The binder covers a largely helical surface of the HscB co-chaperone homolog from Myxococcota, where two helical stretches and a neighboring loop present a mix of nonpolar and charged side chains.

Target: MQPGLEPFDPALDHFARLGLDRAWRLDRSALEDAYLARSRRYHPDRHAVADASTRRAALEHSSAINEAYQVLRDRVRRAEYLVKLAGVDLDSSDPQTGAPHPEQSFLIEMIERRERLEAVTAGGEAALEQLREEVDDELEQVFDAGVAALERGDTGAAAGAFVHRRYLQRFSDEVGAQLDELEADSG

Starting binder: MRRRPTDDDLDDLADRLAERFADGFDPEGALDFLKEAAEEIGPMAAVDFMWDFMMERRRQERRQ

Folding the sequences together gives this model.
């Protein structure tokens, strides 16, 4: 007689669910090994003939393990998740735990970058490629600053950096779309 | 957790934004709207919405 699975605990964070220490620095091999071991344990095929409650628990565990793996393997999602664990959820509208509300300086930056994109687009493909490179360098610098803040325990600075990084990613995507438009016209 | 905005929610925001700036773009009014949207759909979704609105409006103006 095989014992049933432990009850699904929805309160475990992604690190705990995979049996990993909560940390920015994460060994990729350790992450992969933790994921594979738990994926095998809770795989639906291993519980197909169990009672309904065990099958349901296996599905809940398996789904949560997959999500934990997807978040922790992605550097940006892992960093934002650590900020969330520290008390600031960038996706929340809750005033006490949500991302900081936008300030006037952020709106001004949005306007200036839109104007920069228009001016650079007039300069053609080469100018746009240079702009994309500059924005990608900015993304890397802002992310590194956010990680540095996260590692020193400055959650506010980390959250601010990752909000800025999200916006820069949107701008980078727009520059890429403009480049795709010009390249399609030239082909 | 706040539910994801629906297409109707976003259409309502778009109508309100267009009405707010019918007489021209106003940076103070834009900031106030962004804060309102942040309360309704969350800060990050509100920023995305405002960016998309500004970019689409600019593209339409250049086509005309």
């Amino acid at each position: 007689m095989q014992p049933g699975l432990e009850p699904f605990d929805p309160a475990l964070d992604h690190f705990a669910r995979l049996g990993l220490d909560r940390a920015w620095r994460l060994d990729r091999s350790a992450l992969e090994d933790a994921y594979l071991a738990r994926s095998r344990r809770y795989h639906p095929d291993r519980h197909a003939v169990a009672d309904a409650s065990t099958r349901r628990a296996a599905l809940e565990h398996s789904s949560a393990i997959n999500e934990a793996y997807q978040v922790l393997r992605d550097r940006v999602r892992r960093a934002e998740y650590l900020v969330k664990l520290a008390g600031v959820d960038l996706d929340s509208s809750d005033p006490q735990t949500g991302a900081p509300h936008p300030e006037q300086s952020f709106l001004i930056e949005m306007i200036e970058r839109r104007e920069r994109l228009e001016a650079v687009t007039a300069g053609g493909e080469a100018a746009l490629e240079q702009l994309r490179e500059e924005v990608d360098d900015e993304l890397e610098q802002v992310f590194d600053a956010g990680v540095a803040a996260l590692e020193r325990g400055d959650t506010g600075a980390a959250a601010g950096a990752f909000v800025h990084r999200r916006y820069l990613q949107r701008f980078s995507d727009e520059v890429g779309a403009q480049l795709d438009e010009l390249e399609a016209d030239s082909g | 957790m706040r539910r994801r905005p629906t297409d109707d929610d976003l259409d309502d925001l778009a109508d309100r934004l267009a009405e707010r700036f019918a007489d021209g773009f106003d940076p103070e009014g834009a900031l106030d709207f962004l804060k309102e949207a942040a309360e309704e759909i969350g800060p990050m979704a509100a920023v995305d919405f405002m960016w998309d609105f500004m970019m689409e409006r600019r593209r339409q103006e250049r086509r005309q």

Structures and binding outcomes here are all predictions; nothing was measured. Residues numbered up to 64 are the binder's, and all higher numbers are the target's. Each mutant is compared with the parent sequence, the best design so far.

Does M54->Q + R58->E improve binding over the parent sequence? No, predicted binding declines. In the binder's third helix, M54 lies against target M110, I111 and R114, and R58 against R114. The mutant cannot be placed reliably. Losing nonpolar contact may hurt, but the two mutations cannot be separated.

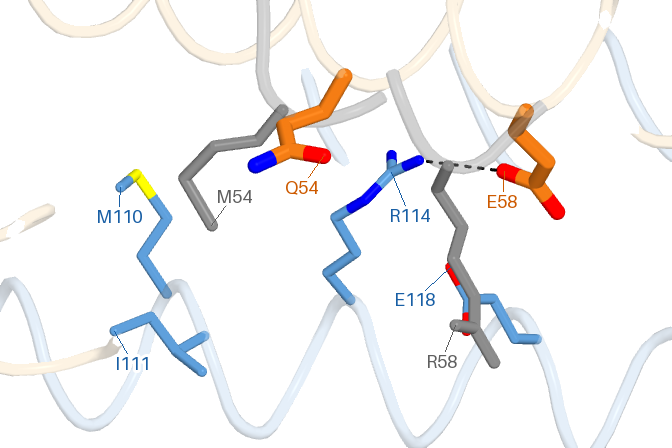
M54->Q + R58->E near target M110, I111 and R114, with old side chains gray, new ones orange and target residues blue. Each close-up shows one of several predicted models, with close polar atoms joined by dashes; some don't hold up in repeat predictions, and the text doesn't count them.

What's the verdict on V47->W + R58->E? Favorable: predicted binding is much stronger. In the third helix, V47 touches target P102 and F106, whereas tryptophan reaches L107, M110, I111 and Y167 as the binder repositions. The large ring plausibly bridges the two target helices. E58 only grazes R114. Credit cannot be divided here, and both mutations enter the parent sequence.

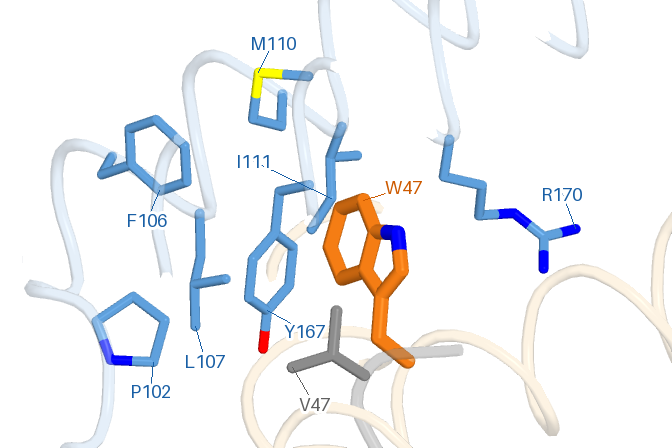
V47->W with target L107, M110, I111 and Y167.

Does L31->N help, or is it a liability? It is a severe predicted liability. L31, in the second helix, rests against target Q104, L107, I108 and I111. With asparagine, no dependable complex emerges, probably because a polar amide suits this mostly greasy patch poorly.

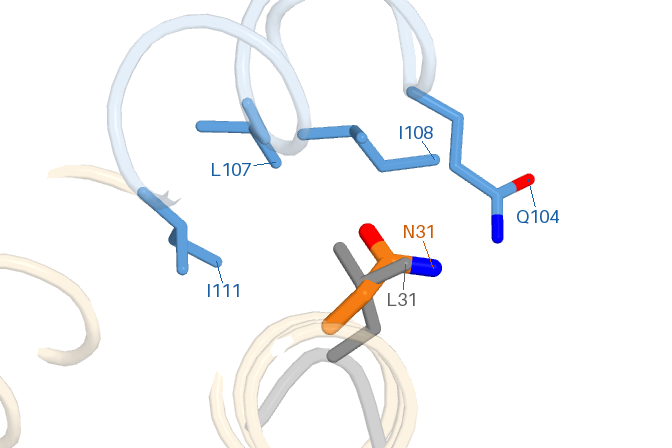
L31->N beside target Q104, L107, I108 and I111.

Is binding better with L34->F? No, it is predicted to weaken. This second-helix leucine only brushes target I111, while phenylalanine meets L107 and Y167. Added contact would seem helpful, so the contacts leave the decline unexplained.

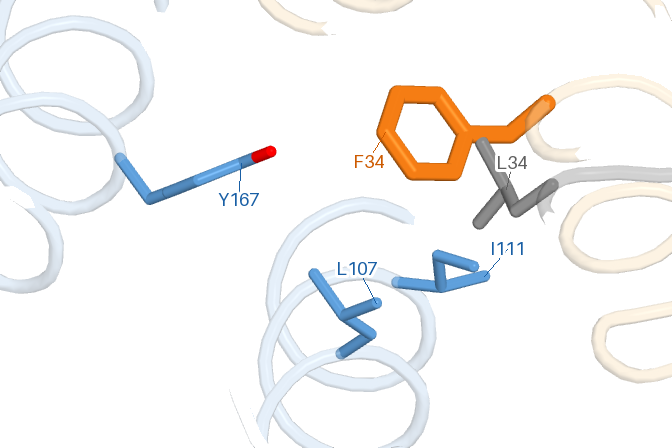
L34->F near target L107, I111 and Y167.

How does E58->A fare? Unfavorably, with far weaker predicted binding. The glutamate's light touch on target R114 gives way to alanine against E118. The binder moves, and its K35 loses a hydrogen bond to target Q104. The acid may help position the helix near the positive R114.

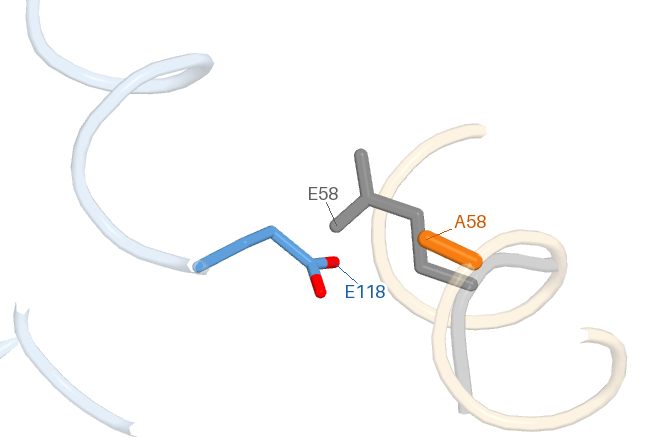
E58->A near target E118, with the old binder overlaid on the new pose.

Is E58->D an asset or a liability? A liability, by prediction. Aspartate turns the faint contact with target R114 into a salt bridge, but also sits near the negative E118. Repulsion or the shorter reach may outweigh the new pairing.

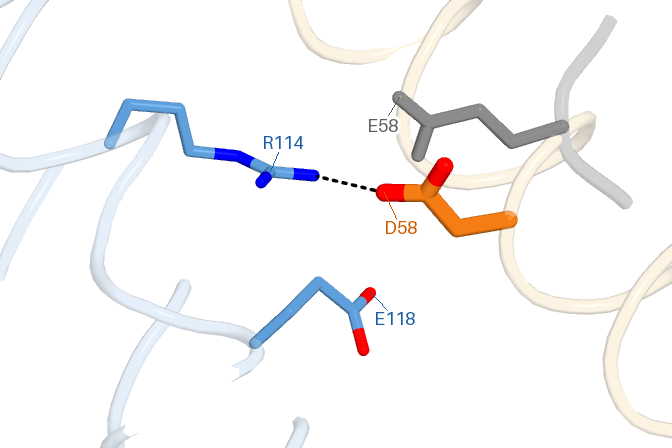
E58->D with target R114 and E118.

Does R4->I + A30->K + L31->F improve binding? No, modelled binding falls. Loop position 4 has no lasting target contact either way. In the second helix, A30 skims target I111, while lysine lies against it and forms a salt bridge with E115. F31 retains Q104, L107 and I108 but loses I111, and binder F25 loses I111 and E115. Crowding is possible, though no single mutation can be blamed.

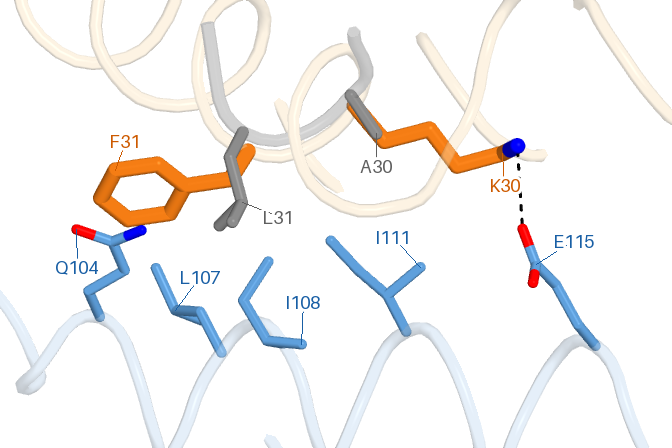
A30->K + L31->F near target L107, I108, I111 and E115.

What's the verdict on P43->Q + D48->W + W51->Y? Unfavorable: predicted binding drops sharply. In the parent's third helix, P43 touches target H101 and makes a backbone hydrogen bond to Y167, D48 forms a salt bridge with R170, and W51 contacts I111 and R114. The mutant has no trustworthy placement, and any of these changes could be responsible.

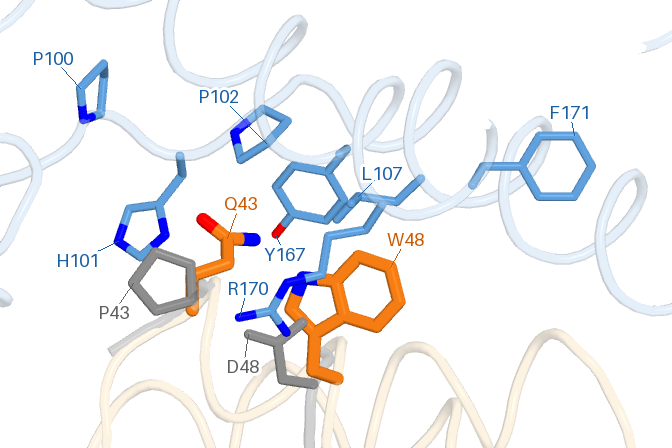
P43->Q + D48->W near target H101, Y167 and R170.

Does R62->Q help or hurt? It is predicted to hurt. Near the end of the third helix, neither residue holds a persistent target contact. Binder P27 and L31 lose target I111 while A30 gains it, but the contacts offer no direct explanation.

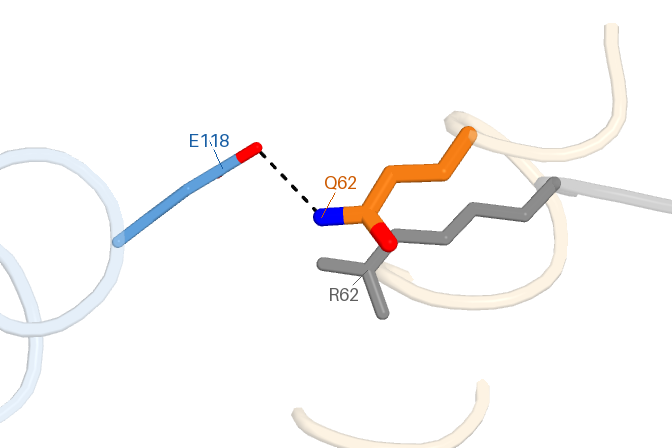
R62->Q with target E118.

Is binding improved by F25->Y + W47->M? No, it is expected to decline. Loop residue F25 touches target I111 and E115, and tyrosine keeps only I111. M47 retains Y167 but trades L107, M110 and I111 for P102, F106 and V163 as the binder shifts. Losing the broad ring may matter, although the tyrosine could contribute.

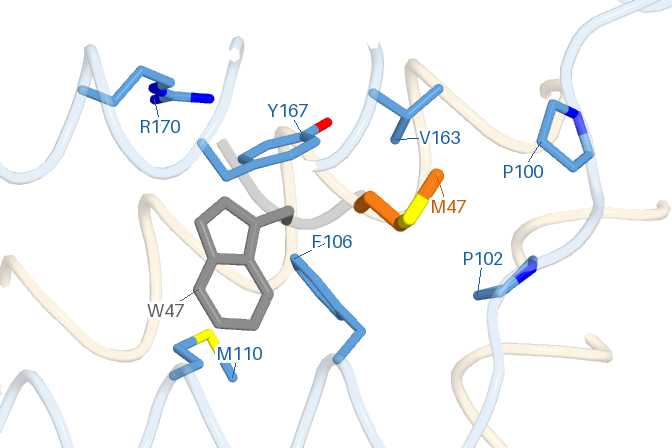
W47->M among target P102, F106, M110, V163 and Y167.

How does L31->A fare? Favorably, with stronger predicted binding. Alanine keeps target L107 and I108 while giving up Q104 and I111. Binder A30 now meets I111, and D32 replaces K35 in hydrogen bonding to Q104. A small nonpolar residue may let the helix settle without the polarity that asparagine brings. A31 joins the parent sequence.

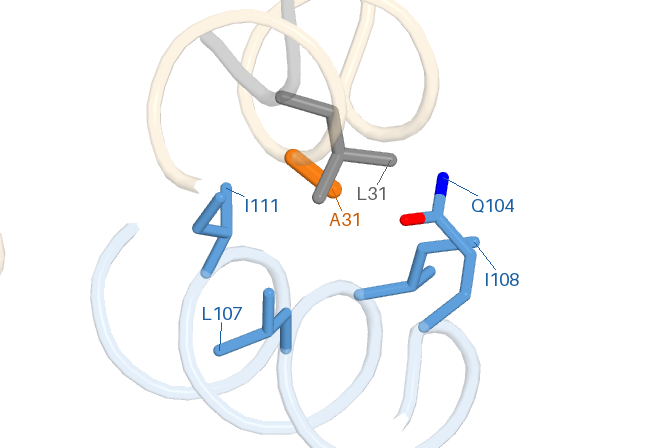
L31->A beside target Q104, L107, I108 and I111.

Is K35->L + A38->I + M44->F a gain or a liability? It is a predicted gain. In the second helix, L35 adds target Q104 to the lysine's contact with L107, and I38 engages H101 and L107 where alanine hardly reaches H101. In the third, F44 keeps methionine's V163 and R166 and adds L90, A99 and Y167. Broader nonpolar coverage probably helps, though individual shares are unknown. All three carry forward.

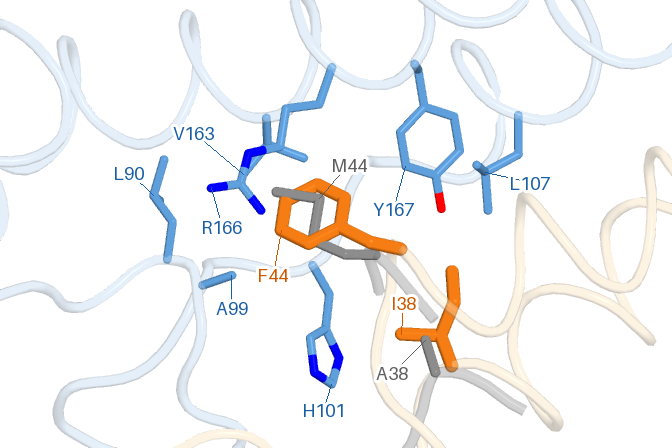
A38->I + M44->F with target L90, A99, H101, L107, V163 and Y167.

Does W47->V improve binding? No, predicted binding is far weaker. Tryptophan now lies against target M110, Y167 and R170 and hydrogen bonds to the backbone of Y167. Valine touches only R166 and Y167, and the binder is displaced. This lone mutation shows that W47 matters, probably for both its broad ring and its NH donor.

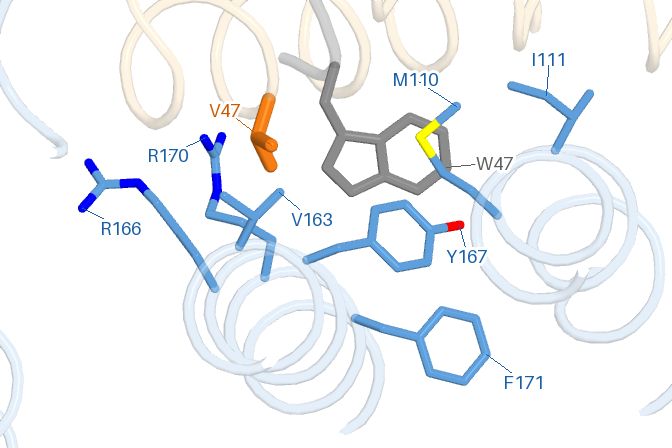
W47->V near target M110, R166, Y167 and R170.

What's the verdict on W47->V + E58->R? Unfavorable: computed binding is much weaker. V47 keeps target Y167 and R170 but loses M110 and the hydrogen bond. E58, now paired with R114 and close to E118, becomes an arginine that pairs with E174 and hydrogen bonds to T121 and Q178. These bonds do not rescue the valine, which is costly by itself, so the arginine's own effect is unclear.

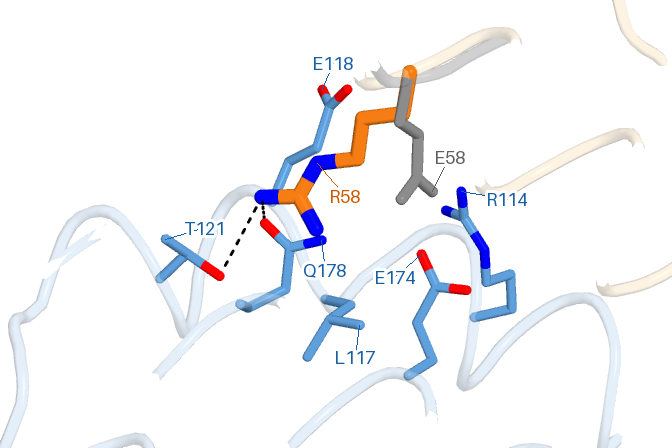
E58->R near target R114, T121, E174 and Q178, with the old binder overlaid on the new pose.

Does F44->M + W47->V help, or is it a liability? It is a major predicted liability. M44 keeps target L90 and R166, adding E80 and a backbone hydrogen bond with L90, but loses A99, V163 and Y167. V47 again reaches only R166 and Y167. The missing tryptophan could account for the decline, leaving methionine's share uncertain.

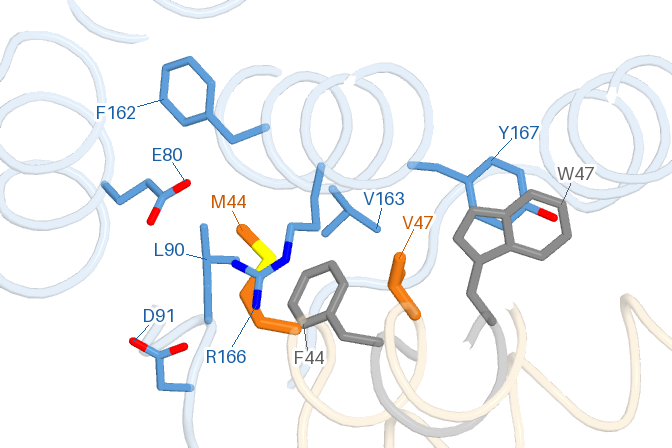
F44->M + W47->V near target E80, L90, V163, R166 and Y167.

Is binding better with M1->W + M55->E? No, it is predicted to be on a par. Terminal M1 brushes target D89 and D91 through S93, and tryptophan finds no stable partner. In the third helix, M55 grazes R114 and E174, while glutamate brings a like charge near E174. Both positions appear peripheral, and the parent sequence stays.

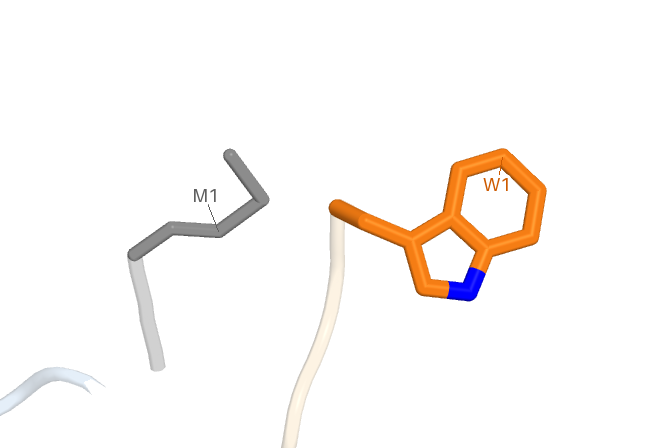
M1->W, with the old binder overlaid on the new pose and no target residue close enough to draw.

The best design carries L31->A + K35->L + A38->I + M44->F + V47->W + R58->E. Its interface is confidently modelled, and its predicted binding is far stronger than the starting binder's.

Final binder: MRRRPTDDDLDDLADRLAERFADGFDPEGAADFLLEAIEEIGPFAAWDFMWDFMMERERQERRQ

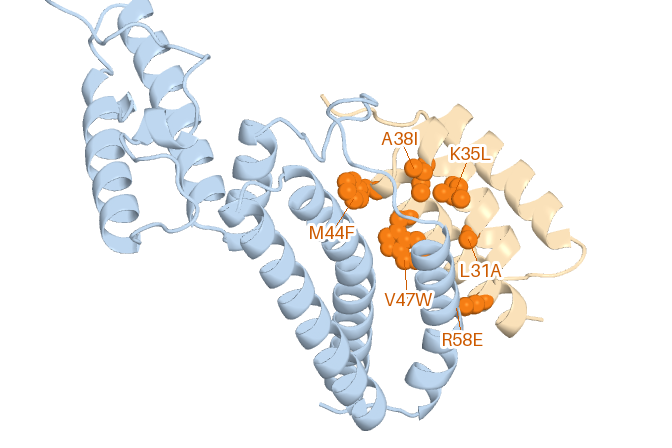
The final complex, with the target pale blue, the binder pale orange and side chains that differ from the start as orange spheres.

For this target, the predictions favor tryptophan at binder position 47, against target M110, Y167 and R170, and a small nonpolar residue at 31, facing L107 and I108. They also favor L35, I38 and F44 as a group, extending nonpolar coverage over target L107, H101 and the patch around L90 and V163. Glutamate at 58, near target R114, is preferred to alanine or aspartate. Binder D48 and D52 pair with target R170, while F25, W51 and M54 cover the surface around I111 and R114, though none of these five is tested alone.

The predictions discourage shrinking W47, placing asparagine at 31, enlarging L34 to phenylalanine and replacing R62 with glutamine. An extra contact or salt bridge does not by itself ensure better predicted binding.